Interface edits to a minibinder against a bacterial NIPSNAP protein

The target was a bacterial NIPSNAP protein, or possibly one domain of it: MGLRTLFLMGLYFFGYAAALGQRPVYQLRIYKLHAGNEQHFHKRFSEQCMPIMRRYGFDIVFTSESGEAGHKDFVYLLRWKDRDTQNAAWKRFLADPEWVEIKRVTAARWGDLVDEVQDRSLDLLPYTPKPSQVP

The starting design was a 74-residue minibinder: MLRLRLDDDDGELIIDGDEVYYFKGGDRYDLRDIPSDEDLYEIAQSLYDAAKSNPEGRERLAAAYKLVLKYLAQ

Predicted complex (target, then binder):
């Protein structure tokens, strides 16, 4: 009973997971911000980076910050139709001459804004609830 | 020695002992000196893929991957 039940549930889960492979790809970005440059990073990201990213179809699900003074992480989530769309958008964004110049200027004025980056591909699980809206 | 050919150009990422560098157009570049963020992006993708499929070199490849991501974020 138990072994057969687990096997059947395993088979059902595999079929369900295959259907889930047609869902959007999610990309989690985690930046350790350089202490003292947090405001410069946030200003560049919100005022210049996000508008240019939107030009290339970046779908930013959320932006967030965590940690303590001098040890801040900037965390944001991107949603993509598929991996080919993700790669094409990143290459076009990184090649944008306006963005290239903005990065050159900020590096010359402030030095490094970011000490470390993590990039993680996420698959949403089928039981993920929709975000609650707080009035 | 590992040679990772980039799909969209004729550049190669070389991992040889303790050295990780990019070779394109007859020139050698340290990762921090690569002038094109498009090339850095391709290098990041190649490093990520290589780390998944190459257990022997995984630690070095992952370290190089992290460094390239840092450079792209500046």

Every structure and binding effect described here was predicted by computation, not measured.

With Asp37Ile/Glu42Asp/Gln45Thr/Leu72Asp, the binder was predicted to form its complex far less readily than the starting design, which remained the reference. In the binder's first helix, Asp37 and Glu42 had formed salt bridges with target Lys103 and Lys91 respectively, while Gln45 had grazed target Asn87. Leu72, in the second helix, had rested against target Leu94. The mutant could not be placed reliably on the target. Losing a charge pair and putting a carboxylate beside a leucine were plausible causes, but no edit was isolated.

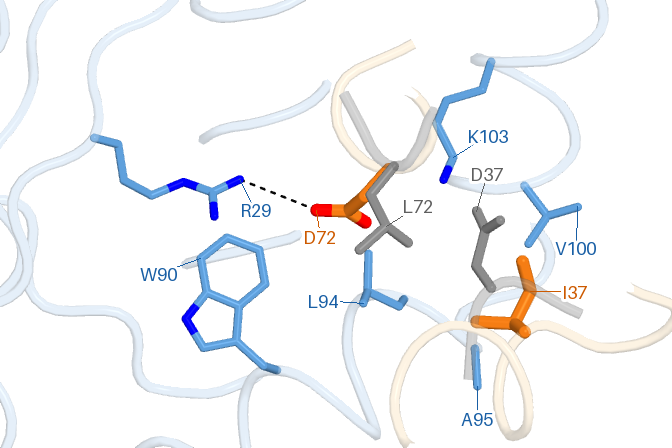
Leu72Asp and Asp37Ile, with old side chains in gray, new ones in orange, and target residues including Trp90, Leu94 and Lys103 in blue. The close-ups each come from a single predicted structure, whose polar contacts are dashed; some don't hold up in repeat predictions, and the text doesn't count them.

Glu38Val/Glu42Asp/Gln45Glu/Tyr65Arg left predicted affinity about level with the reference and was not kept. The shorter Val38 and Asp42 gave up contacts with target Ala95 and Lys91, and binder Asp37 lost its hold on target Leu94 and Lys103. Glu45 gained a salt bridge with target Arg83 but lay near the like charge of target Asp119, which binder position 65 only brushed before and after. Gains and losses may have cancelled.

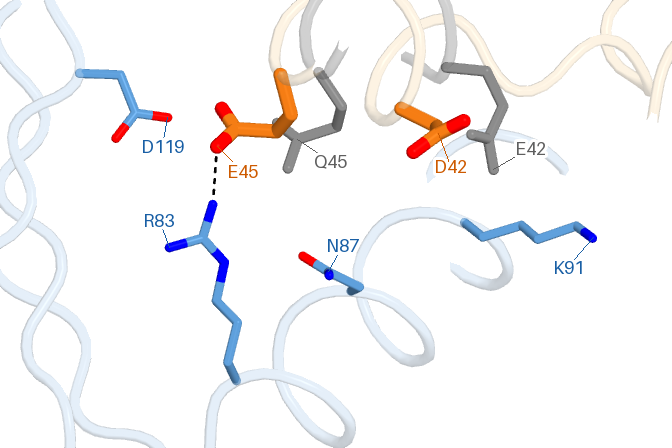
Gln45Glu and Glu42Asp with target Arg83, Asn87, Lys91 and Asp119.

As for Glu38Tyr/Tyr41His, this mutant was modelled to bind far more loosely than the reference. Binder Tyr41 had lain along a target helix, against Asn87, Trp90, Lys91 and Leu94, with a hydrogen bond to Asn87. The smaller His41 kept only Trp90 and Leu94. The binder shifted, position 38 traded target Ala95 for Lys91, and binder Glu42 stopped packing against that lysine. The helix probably suited the larger ring at 41, although Tyr38 may have shared the blame.

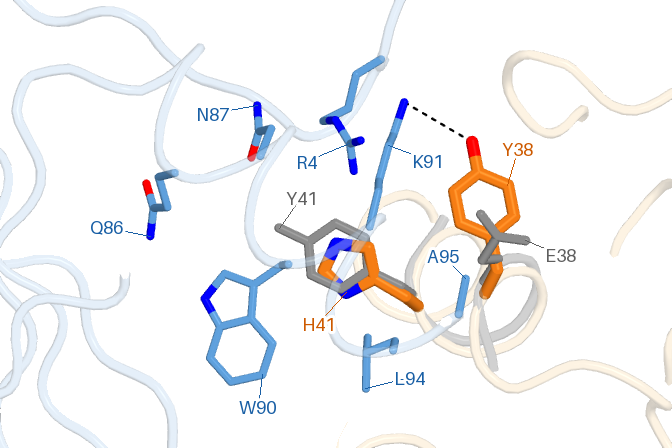
Tyr41His and Glu38Tyr beside target Asn87, Trp90, Lys91, Leu94 and Ala95.

Leu72Ile, set against the reference, was computed to bind far more weakly. Leu72 had touched target Leu94 and hydrogen-bonded through its backbone to target Lys103, whereas Ile72 made no lasting contact. The binder settled differently, gaining polar contacts with target Arg83 and Asp119 while its Ala73 left target Tyr31 and Val114. Isoleucine branches closer to the backbone than leucine, which may have disturbed the fit in this particular sequence.

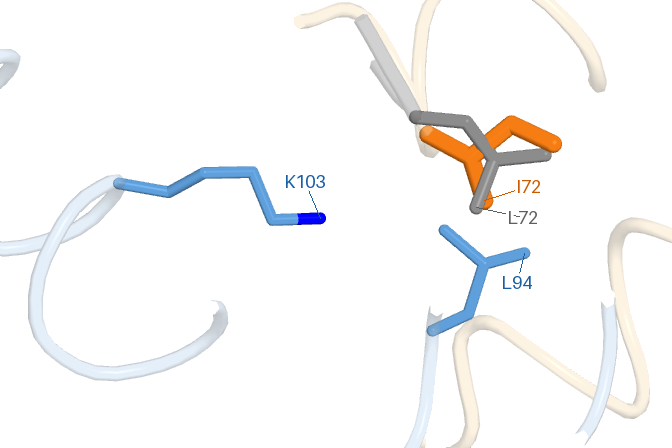
Leu72Ile with target Leu94 and Lys103.

In models of the complex, Asp37Glu/Gln74Leu bound far less favorably than the reference. The binder's terminal Gln74 had nestled against a target loop at Asp112 and Val114, hydrogen-bonding to the backbone of Leu113 and Val114. A leucine side chain cannot make such bonds, and the longer Glu37 may have altered the salt bridge with target Lys103. No dependable arrangement emerged, so neither explanation could be checked.

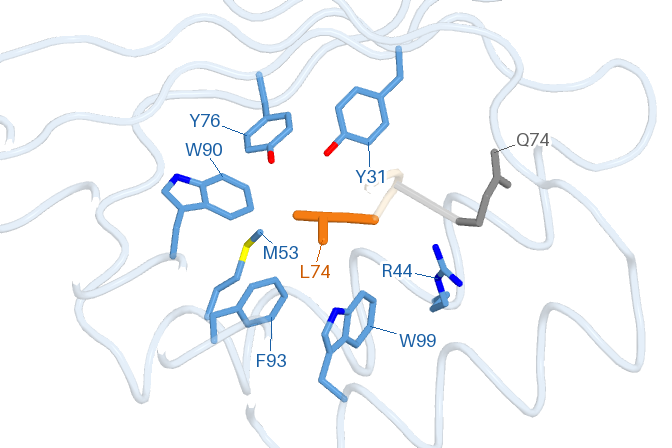
Gln74Leu, overlaid on the earlier design's pose, with target residues including Tyr31, Arg44 and Trp90.

When the binder carried Met1Arg/Asp27Ile/Val68Gly/Leu69Tyr, its complex was expected to form far less readily than that of the reference. Of the replaced residues only Leu69 had held a steady contact, with Val117 on a target strand, and the mutant's position was uncertain. Glycine at 68 could have loosened the second helix, and tyrosine could have been too bulky at 69.

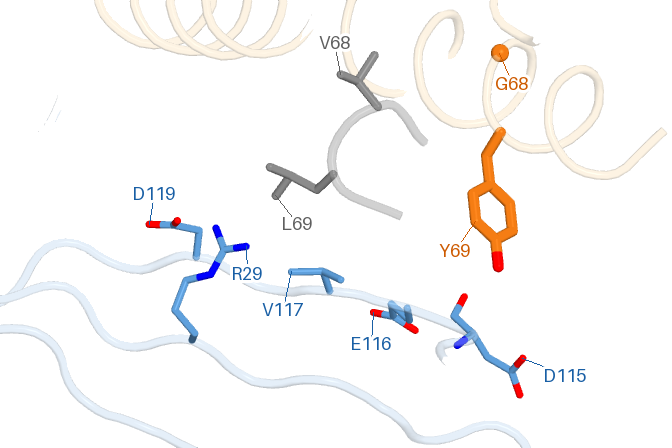
Leu69Tyr and Val68Gly, superimposed on the earlier design's pose, near target Arg29, Asp115, Val117 and Asp119.

Leu69Tyr alone left predicted affinity greatly diminished versus the reference. Tyr69 still met target Val117 and added hydrogen bonds to target Arg29 and Asp119, but the binder moved, and its Tyr41 exchanged contacts with target Asn87 and Lys91 for bonds to Gln27 and Gln86. The new bonds apparently did not repay the displacement. This edit was enough for a large loss without its earlier companions.

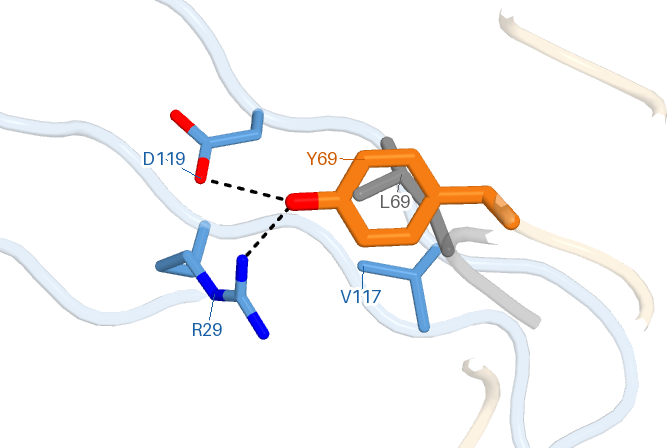
Leu69Tyr with target Arg29, Val117 and Asp119.

In the case of Glu38Gln, the mutant was predicted to bind much like the reference and was not adopted. Gln38 leaned on target Ala95 just as the glutamate had, suggesting that the negative charge contributed little there.

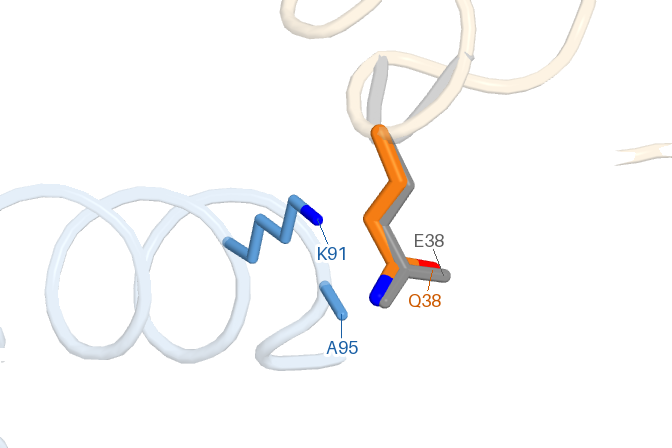
Glu38Gln beside target Lys91 and Ala95.

Tyr71Glu and the reference were about equivalent in computed binding, so the reference stood. Either side chain at this second-helix position only skimmed target Lys103. A salt bridge appeared between binder Lys66 and target Glu116, with no evident net benefit.

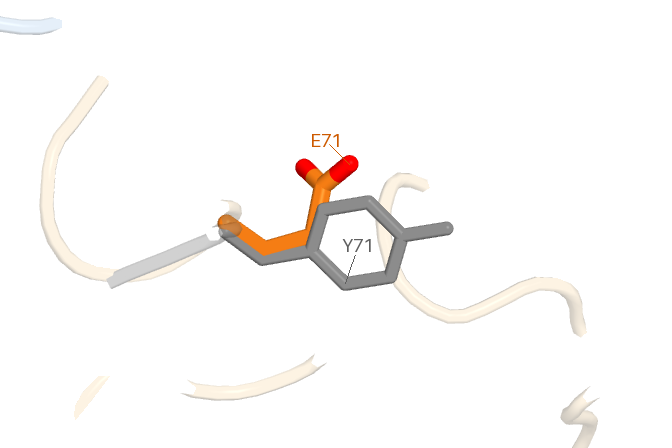
Tyr71Glu, with no target residue near enough to be drawn.

In the modelled complex, Glu38Val bound more favorably than the reference and took its place. Val38 lost the contact with target Ala95 and made no steady replacement. Binder Asp39 now met target Lys91, binder Tyr41 switched its hydrogen bonding from target Asn87 to Gln27 and Gln86, and binder Asp37 let go of target Leu94 and Lys103. The gain belonged to this edit, but the mixed contact changes did not explain it.

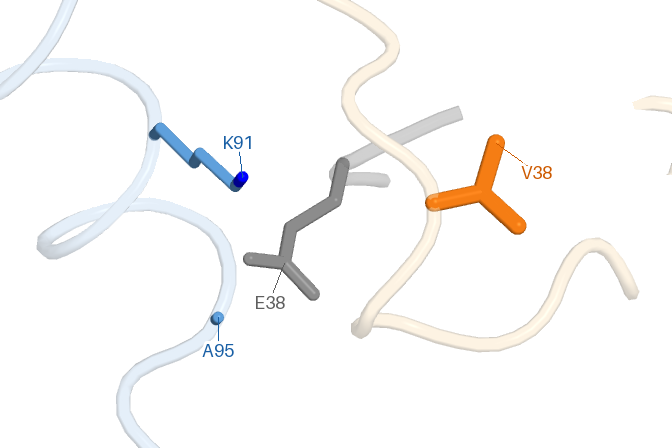
Glu38Val beside target Lys91 and Ala95.

With Asp49Leu/Leu72Ile added, the complex was predicted to form more readily still, and this mutant became the reference. Position 49, in the first helix, had no stable target contact before or after. Ile72 kept the packing against target Leu94 and restored the backbone hydrogen bond to target Lys103, while binder Gln74 gained a bond to target Asp112. Since Leu72Ile had been very costly in the starting design, its effect seemed to depend on Val38, Leu49 or both.

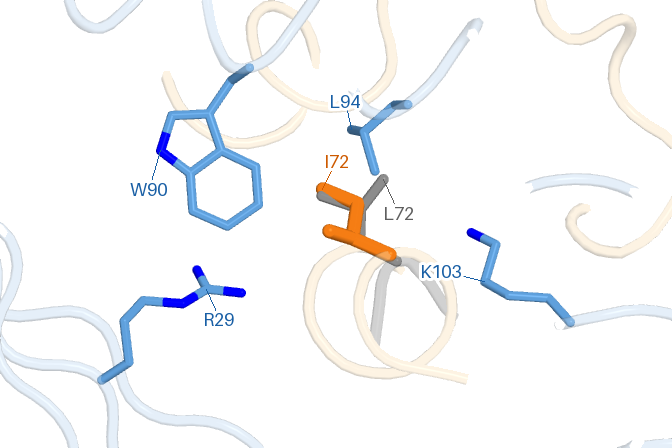
Leu72Ile among target Arg29, Trp90, Leu94 and Lys103.

Ser36Asp/Tyr65Arg lowered predicted affinity relative to the new reference. Ser36, in the loop before the first helix, had lightly touched target Leu94, Ala95 and Val100, and Asp36 sat against Val100. Arg65, like the tyrosine, hardly reached target Asp119, and binder Gln74 lost its bond to target Asp112. A charge against a nonpolar valine may have been unfavorable, though the edits were not separated.

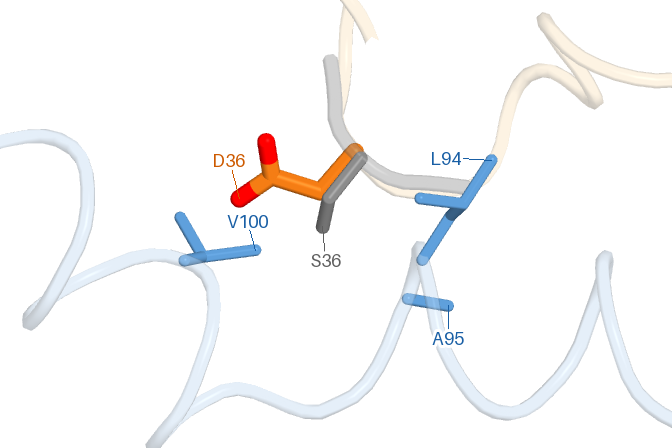
Ser36Asp with target Leu94, Ala95 and Val100.

For Tyr65Trp/Leu69Ile, the prediction was looser binding than the reference. Trp65 remained marginal to target Asp119. Leu69 had by now spanned target Val117 and Asp119, but Ile69 reached only Val117. Binder Ala73 also lost target Val114, and binder Gln74 its bond to target Asp112, so the pair of edits may have unsettled the end of the second helix.

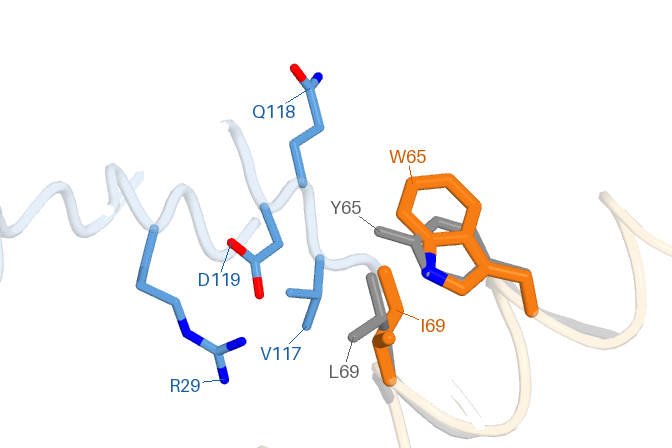
Leu69Ile and Tyr65Trp with target Arg29, Val117, Gln118 and Asp119.

Leu13Val/Tyr22Leu/Asp39Gln/Tyr71Ile, compared with the reference, was stronger in computed binding, and all four edits were carried forward. Binder strand positions 13 and 22 had no steady target contact either way. Gln39 released target Lys91, and Ile71 lost the faint touch on target Lys103. Binder Val38 now packed against Lys91, and binder Asp37 recovered target Leu94 and its salt bridge with Lys103, although binder Tyr41 lost its bonds to target Gln27 and Gln86. The first helix may have seated better, but no single edit could be credited.

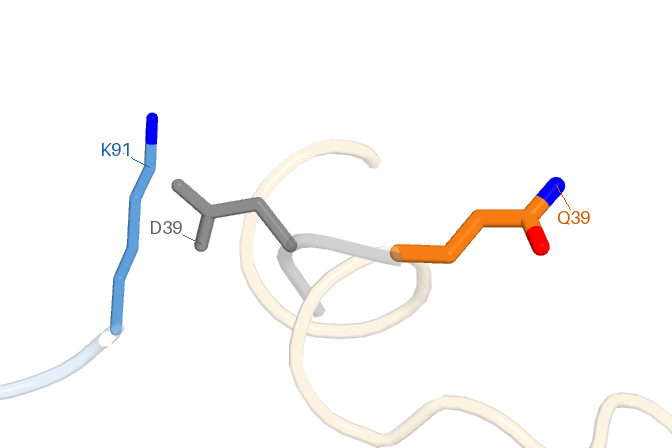
Asp39Gln beside target Lys91.

When modelled with the target, Asp37Glu/Tyr65Lys/Ile72Trp/Gln74Glu bound far less favorably than this reference. No trustworthy placement was found. Tyr65 had been peripheral, but Asp37 and Ile72 had both engaged target Leu94 and Lys103, and Gln74 had gripped the target loop. Tryptophan may have been too large at 72, while glutamate at 74 would have removed the amide's hydrogen-bond donor and brought a like charge toward target Asp112.

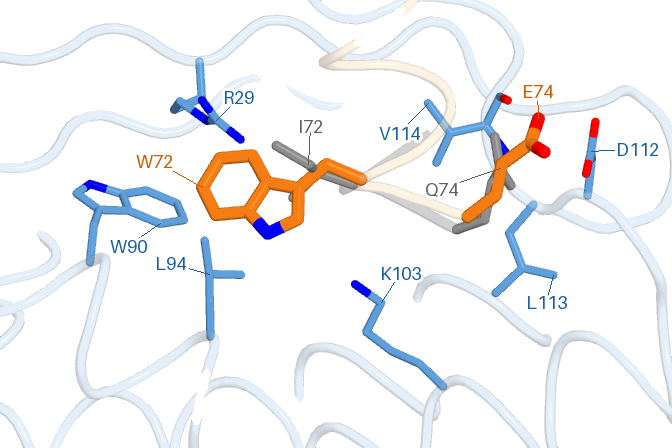
Gln74Glu and Ile72Trp, overlaid on the earlier design's pose, with target Leu94, Lys103, Asp112, Leu113 and Val114.

Gln45Glu roughly retained the predicted affinity of the reference and was not taken up. Both side chains hydrogen-bonded to target Asn87, whose amide can donate to either a glutamine or a glutamate oxygen, which probably made the swap neutral.

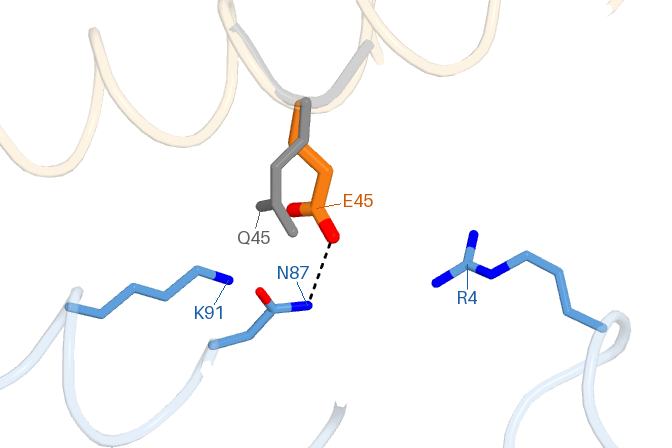
Gln45Glu with target Arg4, Asn87 and Lys91.

With Ala73Asp, the binder was expected to form its complex less readily than the reference. Ala73, at the end of the second helix, had fitted against target Val114 with its backbone bonded to target Arg44. Asp73 instead formed a salt bridge with target Arg29 and lay against target Tyr31 and Val117, while binder Lys66 paired with target Glu116. The new charge pairs apparently did not offset the lost contacts and the cost of drawing a carboxylate out of water.

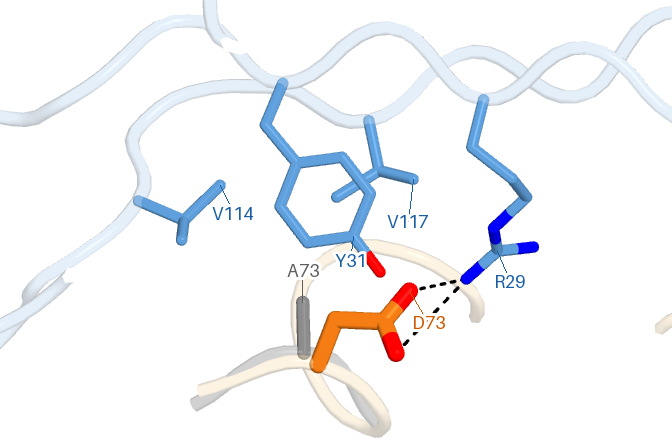
Ala73Asp among target Arg29, Tyr31, Val114 and Val117.

The best design overall carried Leu13Val/Tyr22Leu/Glu38Val/Asp39Gln/Asp49Leu/Tyr71Ile/Leu72Ile. Its interface was modelled with confidence, and its predicted binding was far better than that of the starting design.

Its sequence was: MLRLRLDDDDGEVIIDGDEVYLFKGGDRYDLRDIPSDVQLYEIAQSLYLAAKSNPEGRERLAAAYKLVLKIIAQ

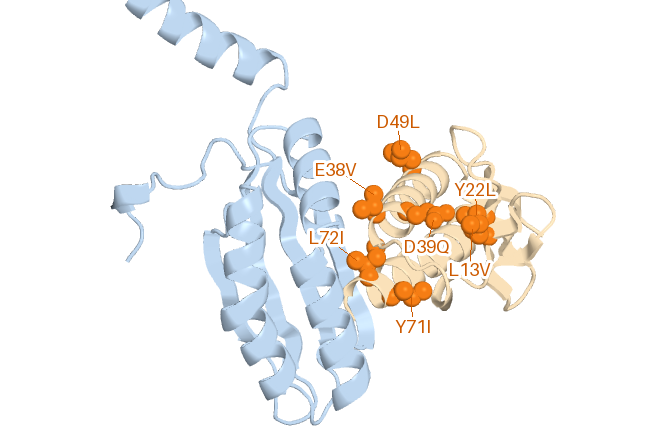
The whole final complex, with the target in pale blue, the binder in pale orange, and side chains that differ from the start as orange spheres.

The predictions favored a binder that covered the target's helical surface around Trp90, Lys91 and Leu94 with nonpolar packing and met the nearby lysines with acids. On the binder's first helix, that meant a large aromatic residue able to hydrogen-bond at 41, as tyrosine was, and valine rather than glutamate or glutamine at 38. Asp37 paired with target Lys103 and Glu42 with target Lys91, although neither acid was tested alone and one mutant lost both bridges without a net cost. Position 45 accepted either glutamine or glutamate opposite target Asn87.

At the binder's other contact patch, the predictions favored leucine at 69 against target Val117, a medium aliphatic residue at 72 against target Leu94, a small alanine at 73 against target Val114, and a neutral amide at 74 to bond with the target loop's backbone. The choice between leucine and isoleucine at 72 depended on the surrounding sequence. They disfavored tyrosine at 69 and aspartate at 73, despite the polar contacts each added. Histidine at 41, aspartate or tryptophan at 72, and replacements of Asp37 or Gln74 appeared only in combinations predicted to bind far worse, which made them edits to avoid on less direct evidence.